User: A phenylalanine in a loop marks the binding site on this STAS/SEC14 domain-containing protein from Sphingomonas. How does a helical minibinder of 81 residues meet it?

Target, possibly one domain of the protein: MHTITTDLATGIIEVDASGFWTIEHVEEFLRDLEREGRRVLATGKRHMLLCNFSKSAIQPQEVIAMLQRAAVTMPLKSRKVALYTDGKLARLQVKRIASVRDDMAVFDDRETALAWMLADAPV

Starting binder: SKETAKEIEKKLEGEEMMEEFLKATEEVIEAAQREDYKKARKIALDLYPEKKDKYSPEAFAAFFKFVKAFIKDIKEQIFAQ

In silico complex, binder last:
């Protein structure tokens, strides 16, 4: 399951991931994400992603691989991606996703993820 | 469950051991999502003979507890669909 909350003022799209995902669920998530990214783009900004994996199950390898590929190949790429989780095993999974782009980073909590995301924000 | 995952994390010594446990867990999940519970159990049971010199008996006990709970959760999620 996922929930997406878009803040058009900041251009931040916040994702909460939970449970086990199938390939079909990843496809639905990526469609929802592109839709929200286009809403932010319509305001003249590139979006940023704040992704919460604290309630996510350990995902199958094929889901992680699909998310890795999507991070590189999505037509409308985010400007920055912050992923956070408080689980050590889950952290290894999200580090694999983050490893494919230099503007992706992994954190232990939302506060540090958000601080990093906003650190170089245009004033 | 998240509680059993934290038990395992306390018993794993170093990042290499965590990566190996994660890989085995990912394979178990993939098999269970395809309703191949026999394969899911086999992957978990085979890890112990292969790595028994590397992992403590307590780490394997926590792993089996986690896998058993995890397969139950996947079955319930599939049944609810």
């Amino acid at each position: 399951m996922h929930t997406i909350t878009t803040d058009l003022a900041t251009g931040i799209i916040e994702v909460d991931a939970s449970g086990f995902w199938t390939i079909e669920h990843v496809e639905e998530f990526l469609r929802d994400l592109e839709r929200e990214g286009r809403r932010v783009l319509a305001t003249g900004k590139r979006h940023m992603l704040l992704c919460n994996f604290s309630k996510s199950a350990i995902q199958p390898q094929e889901v992680i691989a699909m998310l890795q590929r999507a991070a590189v190949t999505m037509p409308l790429k985010s400007r920055k991606v912050a992923l956070y989780t408080d689980g050590k095993l889950a952290r290894l999974q999200v580090k694999r996703i983050a490893s494919v782009r230099d503007d992706m980073a992994v954190f232990d909590d939302r506060e540090t993820a958000l601080a990093w995301m906003l650190a170089d924000a245009p004033v | 469950s998240k509680e059993t995952a934290k038990e395992i994390e306390k018993k794993l010594e170093g990042e290499e051991m965590m990566e190996e446990f994660l890989k085995a867990t990912e394979e178990v999940i993939e098999a269970a999502q395809r309703e191949d519970y026999k394969k899911a159990r086999k992957i978990a049971l085979d890890l112990y003979p292969e790595k028994k010199d590397k992992y403590s008996p307590e780490a394997f006990a926590a792993f089996f507890k986690f896998v058993k709970a995890f397969i139950k959760d996947i079955k319930e999620q599939i049944f609810a669909q």

Model: That residue is the target's Phe20, which forms a hydrophobic patch with Ile58 and Pro60. Nearby, a target helix presents Lys88, Leu89, Leu92, Gln93 and Arg96. The binder's second helix spans both regions, its fourth meets Phe20, and its first reaches Lys88. All structures and binding effects here are computed predictions, not measurements.

User: What does Ile29→Val do in the binder's second helix?

Model: It gives a better predicted binder, which becomes the running best. Ile29 lies against the target's Phe20, Ile58 and Pro60. Valine, one carbon smaller, keeps Phe20 and Pro60 but lets go of Ile58. A compact branched side chain may simply fit this spot more easily.

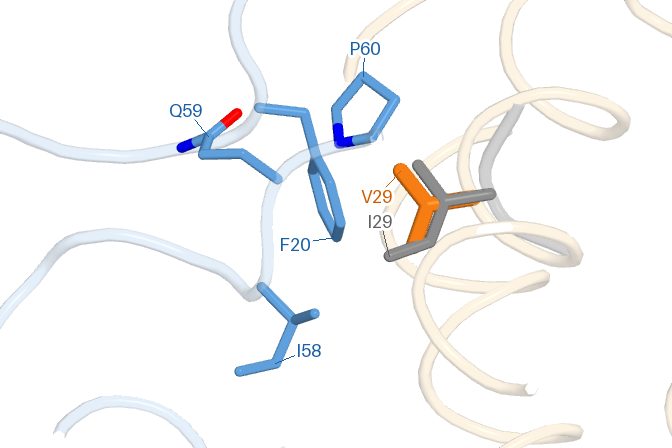
Ile29→Val beside target Phe20, Ile58 and Pro60, with the old side chain gray, the new one orange and target residues blue. Only one of the repeated predictions is pictured each time, with dashes for its possible hydrogen bonds; only those that persist from model to model count as bonds in the text.

User: How about Leu12→Met/Ile74→Val?

Model: Predicted binding is essentially unchanged, so neither edit is kept. In a binder loop, Leu12 touches the target's Leu89, whereas methionine finds no lasting partner. In the fourth helix, valine meets the target's Phe20 as isoleucine does, suggesting that a slightly smaller hydrophobic group serves there too.

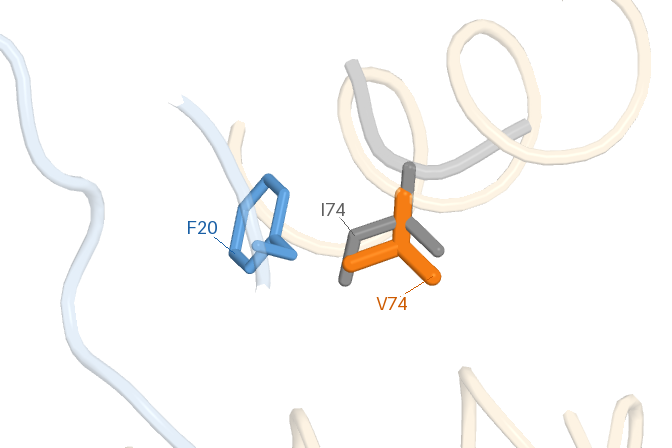
Ile74→Val next to target Phe20.

User: What happens with two aromatic residues, Glu30→Tyr/Gln33→Trp?

Model: This variant is far inferior to the running best by the score. Both original residues rest on the target's Pro60, and Gln33 hydrogen bonds to the backbone of its Trp21. The variant cannot be placed reliably on the target. Two large rings may crowd these loops, but the pair does not separate their effects.

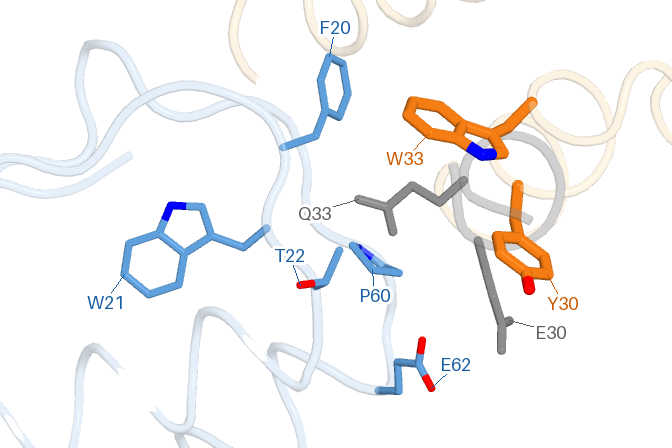
Glu30→Tyr/Gln33→Trp laid onto the earlier design's pose, near target Phe20, Trp21, Pro60 and Glu62.

User: And Glu30→Lys by itself?

Model: Predicted binding is greatly reduced. Glu30 sits against the target's Pro60 and near its negatively charged Glu62, so a positive lysine might seem a natural fit. Yet no dependable binding arrangement emerges, and the old contacts do not explain why.

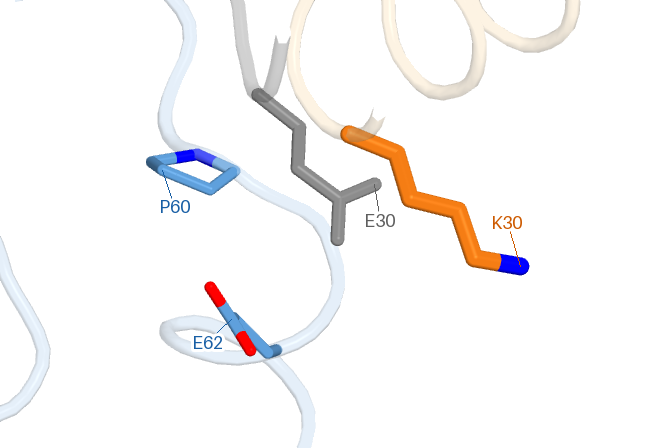
Glu30→Lys with target Pro60 and Glu62.

User: In the fourth helix, what comes of Phe70→Ile?

Model: It is predicted to strengthen binding greatly, and it joins Val29 in the running best. Phe70 touches the target's Phe20 and Ile58, while isoleucine touches only Phe20. The binder's Glu30 also leaves target Pro60, and its Asp73 leaves target Phe20. Lost contacts hardly explain a gain, but perhaps removing the bulky ring lets the helices settle more comfortably.

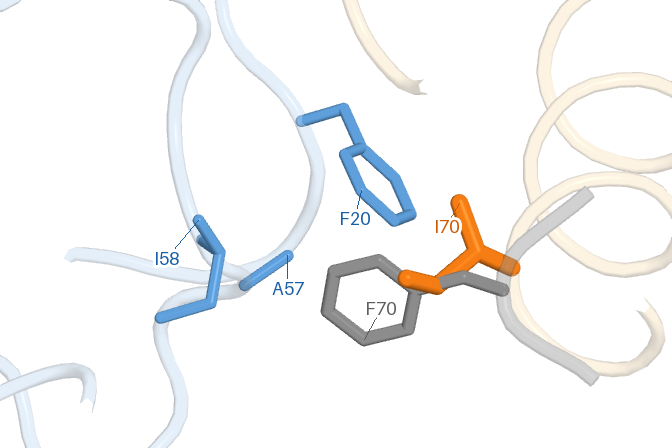
Phe70→Ile among target Phe20, Ala57 and Ile58.

User: What about the charge reversal Glu26→Arg?

Model: The result is a much poorer predicted binder. From the second helix, Glu26 hydrogen bonds to the target's Gln93 and forms a salt bridge with its Arg96. The variant's placement is uncertain, but arginine would put a positive charge beside Arg96, probably turning attraction into repulsion.

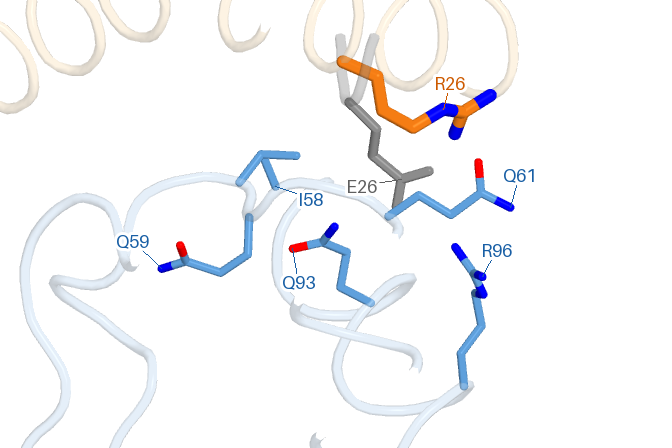
Glu26→Arg near target Gln61, Gln93 and Arg96.

User: And Glu26→Trp at the same position?

Model: Predicted binding is reduced. Tryptophan leans on the target's Gln61 and Arg96 but lacks glutamate's hydrogen bond and salt bridge. Elsewhere, binder Glu30 moves away from target Glu62 to meet Pro60 and the Gln61 backbone, while binder Phe66 loses target Leu89. The new contacts apparently cannot replace the polar pairing.

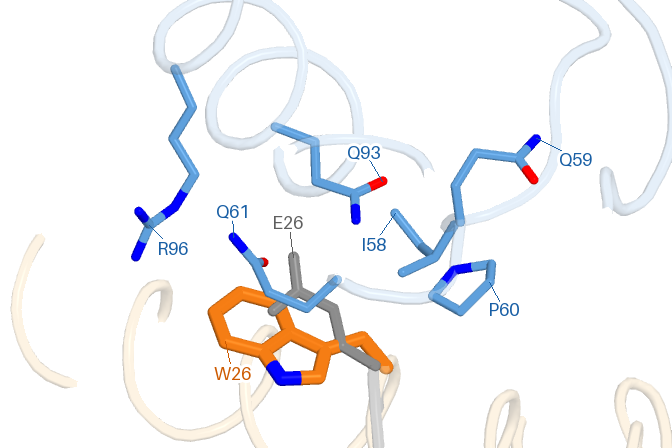
Glu26→Trp with target Gln61, Gln93 and Arg96.

User: How does Glu15→Ala/Leu22→Pro fare?

Model: By the score it is far inferior. Glu15 only grazes the target's Leu92, but Leu22 nestles among its Ile58, Leu89, Leu92 and Gln93. The variant has no trustworthy bound position. Proline lacks the backbone hydrogen that a helix needs and could distort the second helix, although its effect is not isolated here.

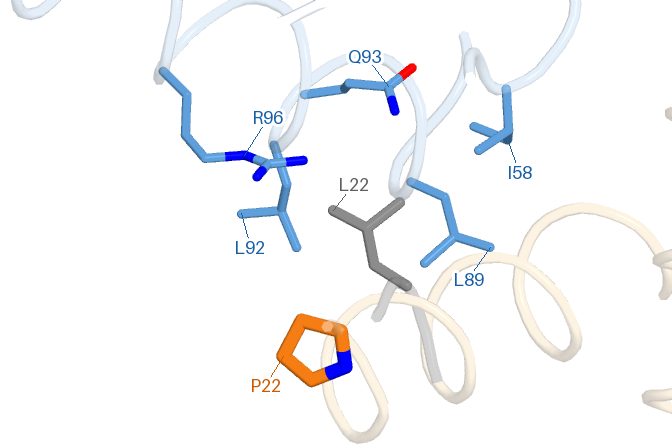
Leu22→Pro laid onto the earlier design's pose, with target Ile58, Leu89, Leu92 and Gln93.

User: What does Gln33→Lys do?

Model: It is predicted to weaken binding sharply. Lysine lies along the target's Phe20, Thr22 and Pro60, but glutamine's hydrogen bond to the target's Trp21 backbone disappears. A neutral amide that pairs with this loop seems to be worth more than extra surface contact.

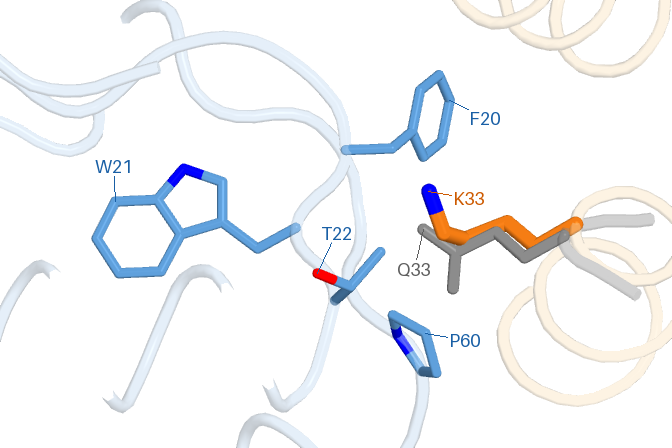
Gln33→Lys beside target Phe20, Trp21, Thr22 and Pro60.

User: And the pair Lys2→Gly/Glu19→Arg?

Model: That makes a much poorer predicted binder. Lys2, in the first helix, forms a salt bridge with the target's Asp86 and hydrogen bonds to its Ser54 backbone; glycine does neither. Binder position 19 only brushes target Leu92 either way. The binder's Glu9 and Leu12 also lose contacts around target Lys88 and Leu89, suggesting a loosened first helix, though neither edit can be singled out.

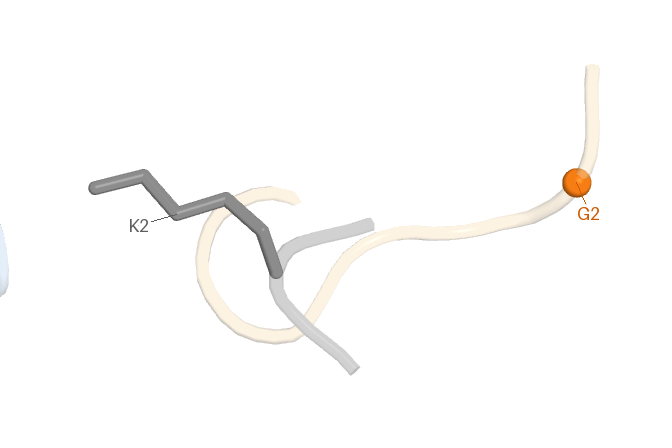
Lys2→Gly with the old binder laid onto the new pose and no target residue close enough to draw.

User: What follows from Leu22→Val?

Model: Predicted binding is reduced. Valine still touches the target's Leu89 and Leu92 but no longer reaches Ile58 or Gln93, and binder Gln33 slips off target Pro60. Leucine's length appears useful for bridging the target's loop and helix, and leucine is generally the better helix former.

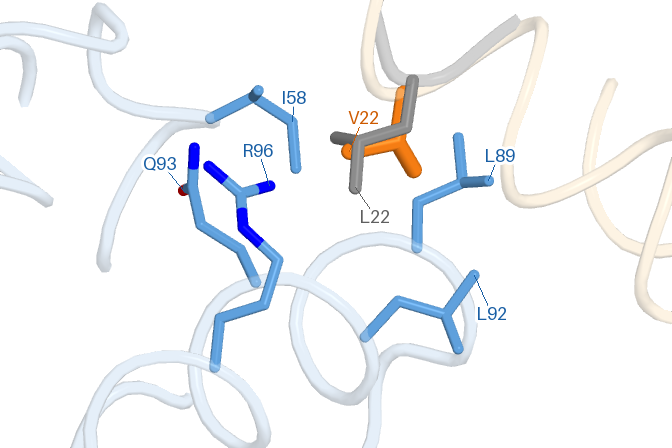
Leu22→Val among target Ile58, Leu89, Leu92 and Gln93.

User: How about Glu26→Asp/Ile74→Gly?

Model: This variant is far inferior by the score. Its position on the target is unresolved, so only the old contacts offer clues. Aspartate keeps the charge but may fall short of the target's Gln93 and Arg96. Glycine removes a side chain that covers target Phe20 and may destabilize the fourth helix. Either or both could matter.

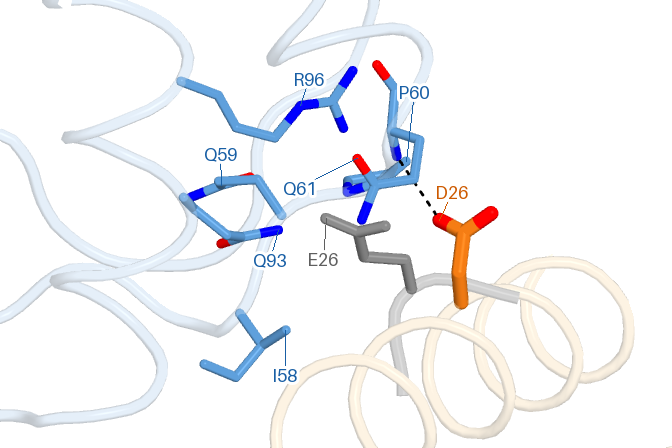
Glu26→Asp near target Gln61, Gln93 and Arg96.

User: What is the effect of Thr25→His/Arg34→Lys?

Model: Together they are predicted to weaken binding greatly. In the second helix, Thr25 sits against the target's Ile58, and Arg34 forms a salt bridge with its Glu62. No convincing complex is predicted for the variant. Histidine may be too bulky, or lysine may pair less well despite keeping the charge.

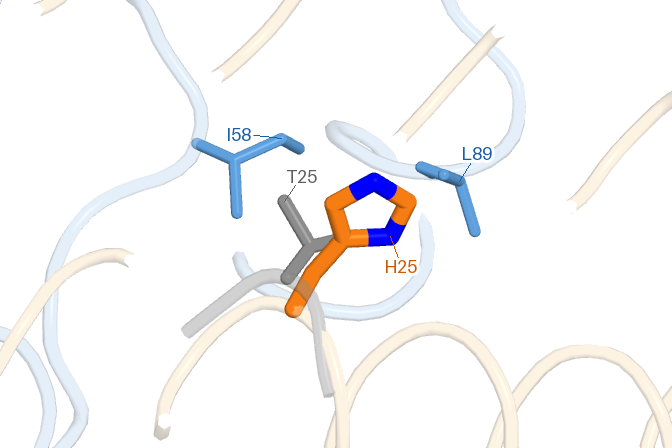
Thr25→His beside target Ile58 and Leu89.

User: Back at position 29, what about Val29→Thr?

Model: Predicted binding stays about level, and valine is retained. Threonine has a similar shape, keeps the contacts with target Phe20 and Pro60, and adds a hydrogen bond to the target's Ile58 backbone. Meanwhile, binder Phe66 loses target Leu89. That loss, or the cost of stripping water from a hydroxyl, may offset the new bond.

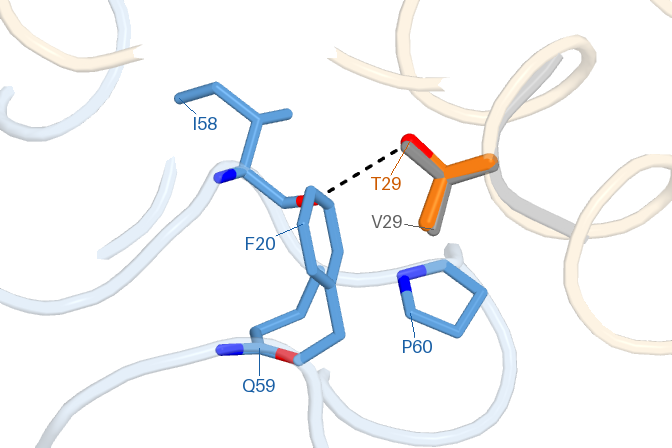
Val29→Thr with target Phe20, Ile58 and Pro60.

User: How does Gln33→Trp do on its own?

Model: It yields a poorer predicted binder. The ring rests on the target's Phe20 and Thr22, giving up Pro60 and the hydrogen bond to Trp21. Binder Glu30 shifts from target Glu62 toward Pro60 and the Gln61 backbone, and binder Lys2 loses its salt bridge to target Asp86. As with lysine at 33, the missing bond to Trp21 is a plausible cause.

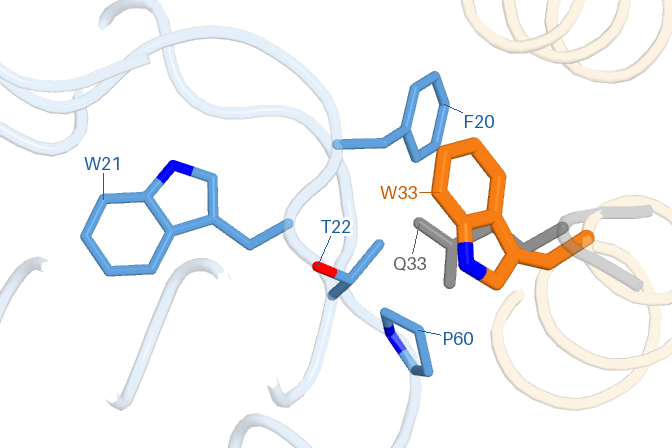
Gln33→Trp beside target Phe20, Trp21, Thr22 and Pro60.

User: And Glu76→Lys, in the fourth helix?

Model: There is no appreciable change in predicted binding, and the running best stands. Neither side chain makes sustained contact with the target, which probably explains why this charge reversal is tolerated.

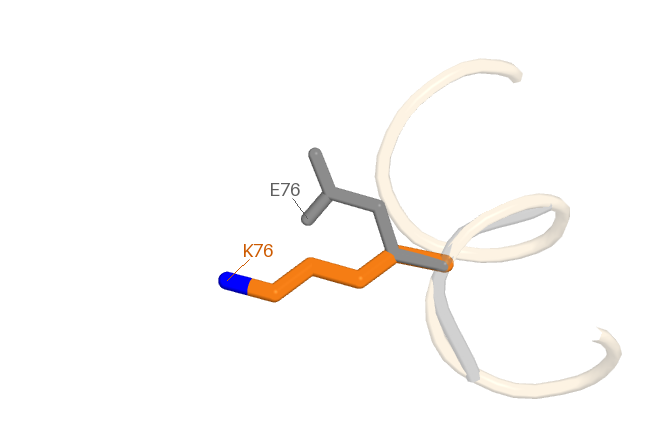
Glu76→Lys, with no target residue near enough to draw.

User: How does Leu12→Val/Leu22→Val compare?

Model: The pair is predicted to weaken binding. Val12 loses leucine's contact with the target's Leu89, and Val22 again keeps target Leu89 and Leu92 while missing Ile58 and Gln93. Binder Glu19 settles against target Leu92, but binder Lys2 and Gln33 let go of the target's Ser54 and Pro60, respectively. Leu22→Val alone also reduces predicted binding, so it may account for the result.

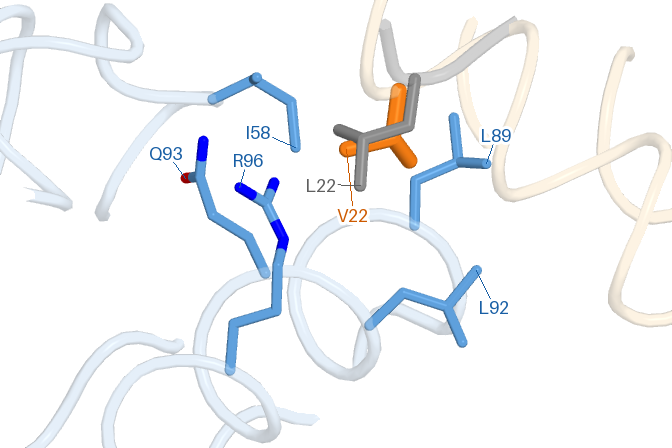
Leu22→Val near target Ile58, Leu89, Leu92 and Gln93.

User: What does Glu9→Asp/Pro49→Lys give?

Model: It is superior by the score and becomes the running best. In the first helix, Asp9 keeps glutamate's contact with target Gly87 and its hydrogen bonds to target Lys88, but releases Leu89. Binder Leu12 gains packing and a backbone hydrogen bond with that same Lys88, and binder Asp73 returns to target Phe20. Binder Lys2 loses its bonds to target Ser54 and Asp86, so those seem dispensable here. Position 49 has no lasting target contact either way, though replacing proline may steady the third helix. The credit cannot be divided between the edits.

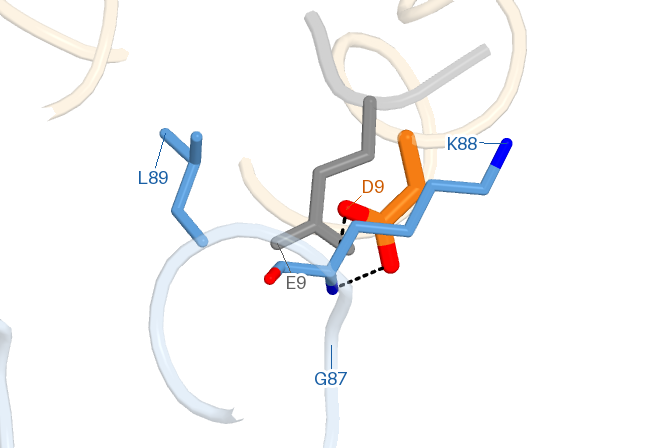
Glu9→Asp beside target Gly87, Lys88 and Leu89.

User: Which variant ranks highest overall?

Model: The one carrying Glu9→Asp/Ile29→Val/Pro49→Lys/Phe70→Ile. It is far superior to the starting binder by the score, and its interface is predicted with confidence.

Its sequence: SKETAKEIDKKLEGEEMMEEFLKATEEVVEAAQREDYKKARKIALDLYKEKKDKYSPEAFAAFFKFVKAIIKDIKEQIFAQ

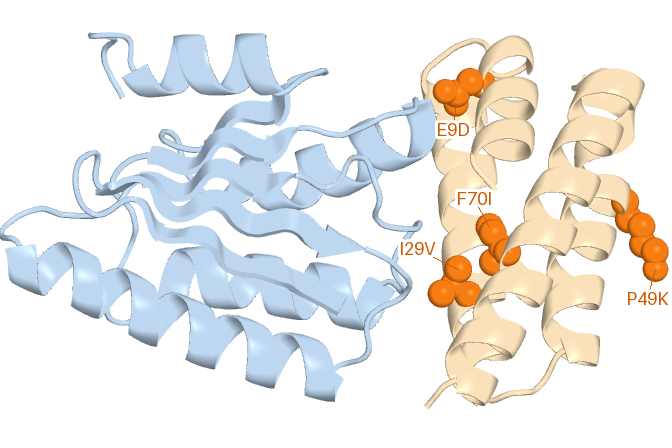
The whole final complex, with the target pale blue, the binder pale orange and the side chains that differ from the start as orange spheres.

User: What does this target want from a binder?

Model: The predictions favor an interface carried by the binder's second helix. It needs a leucine at 22 to span target Ile58, Leu89 and Leu92, a glutamate at 26 to pair with target Gln93 and Arg96, and a glutamine at 33 to hydrogen bond with the target's Trp21 backbone.

Around target Phe20, they favor compact branched side chains: valine or threonine at binder position 29, isoleucine at 70, and isoleucine or possibly valine at 74. At the other end of the site, binder Asp9 and Leu12 hold target Lys88, although Asp9 is supported only in combination with Lys49.

They disfavor arginine or tryptophan at binder position 26, lysine at 30, lysine or tryptophan at 33, and the shorter valine at 22. Proline or glycine in the contacting helices and changes to binder Thr25 and Arg34 also look risky, though that evidence comes only from paired edits.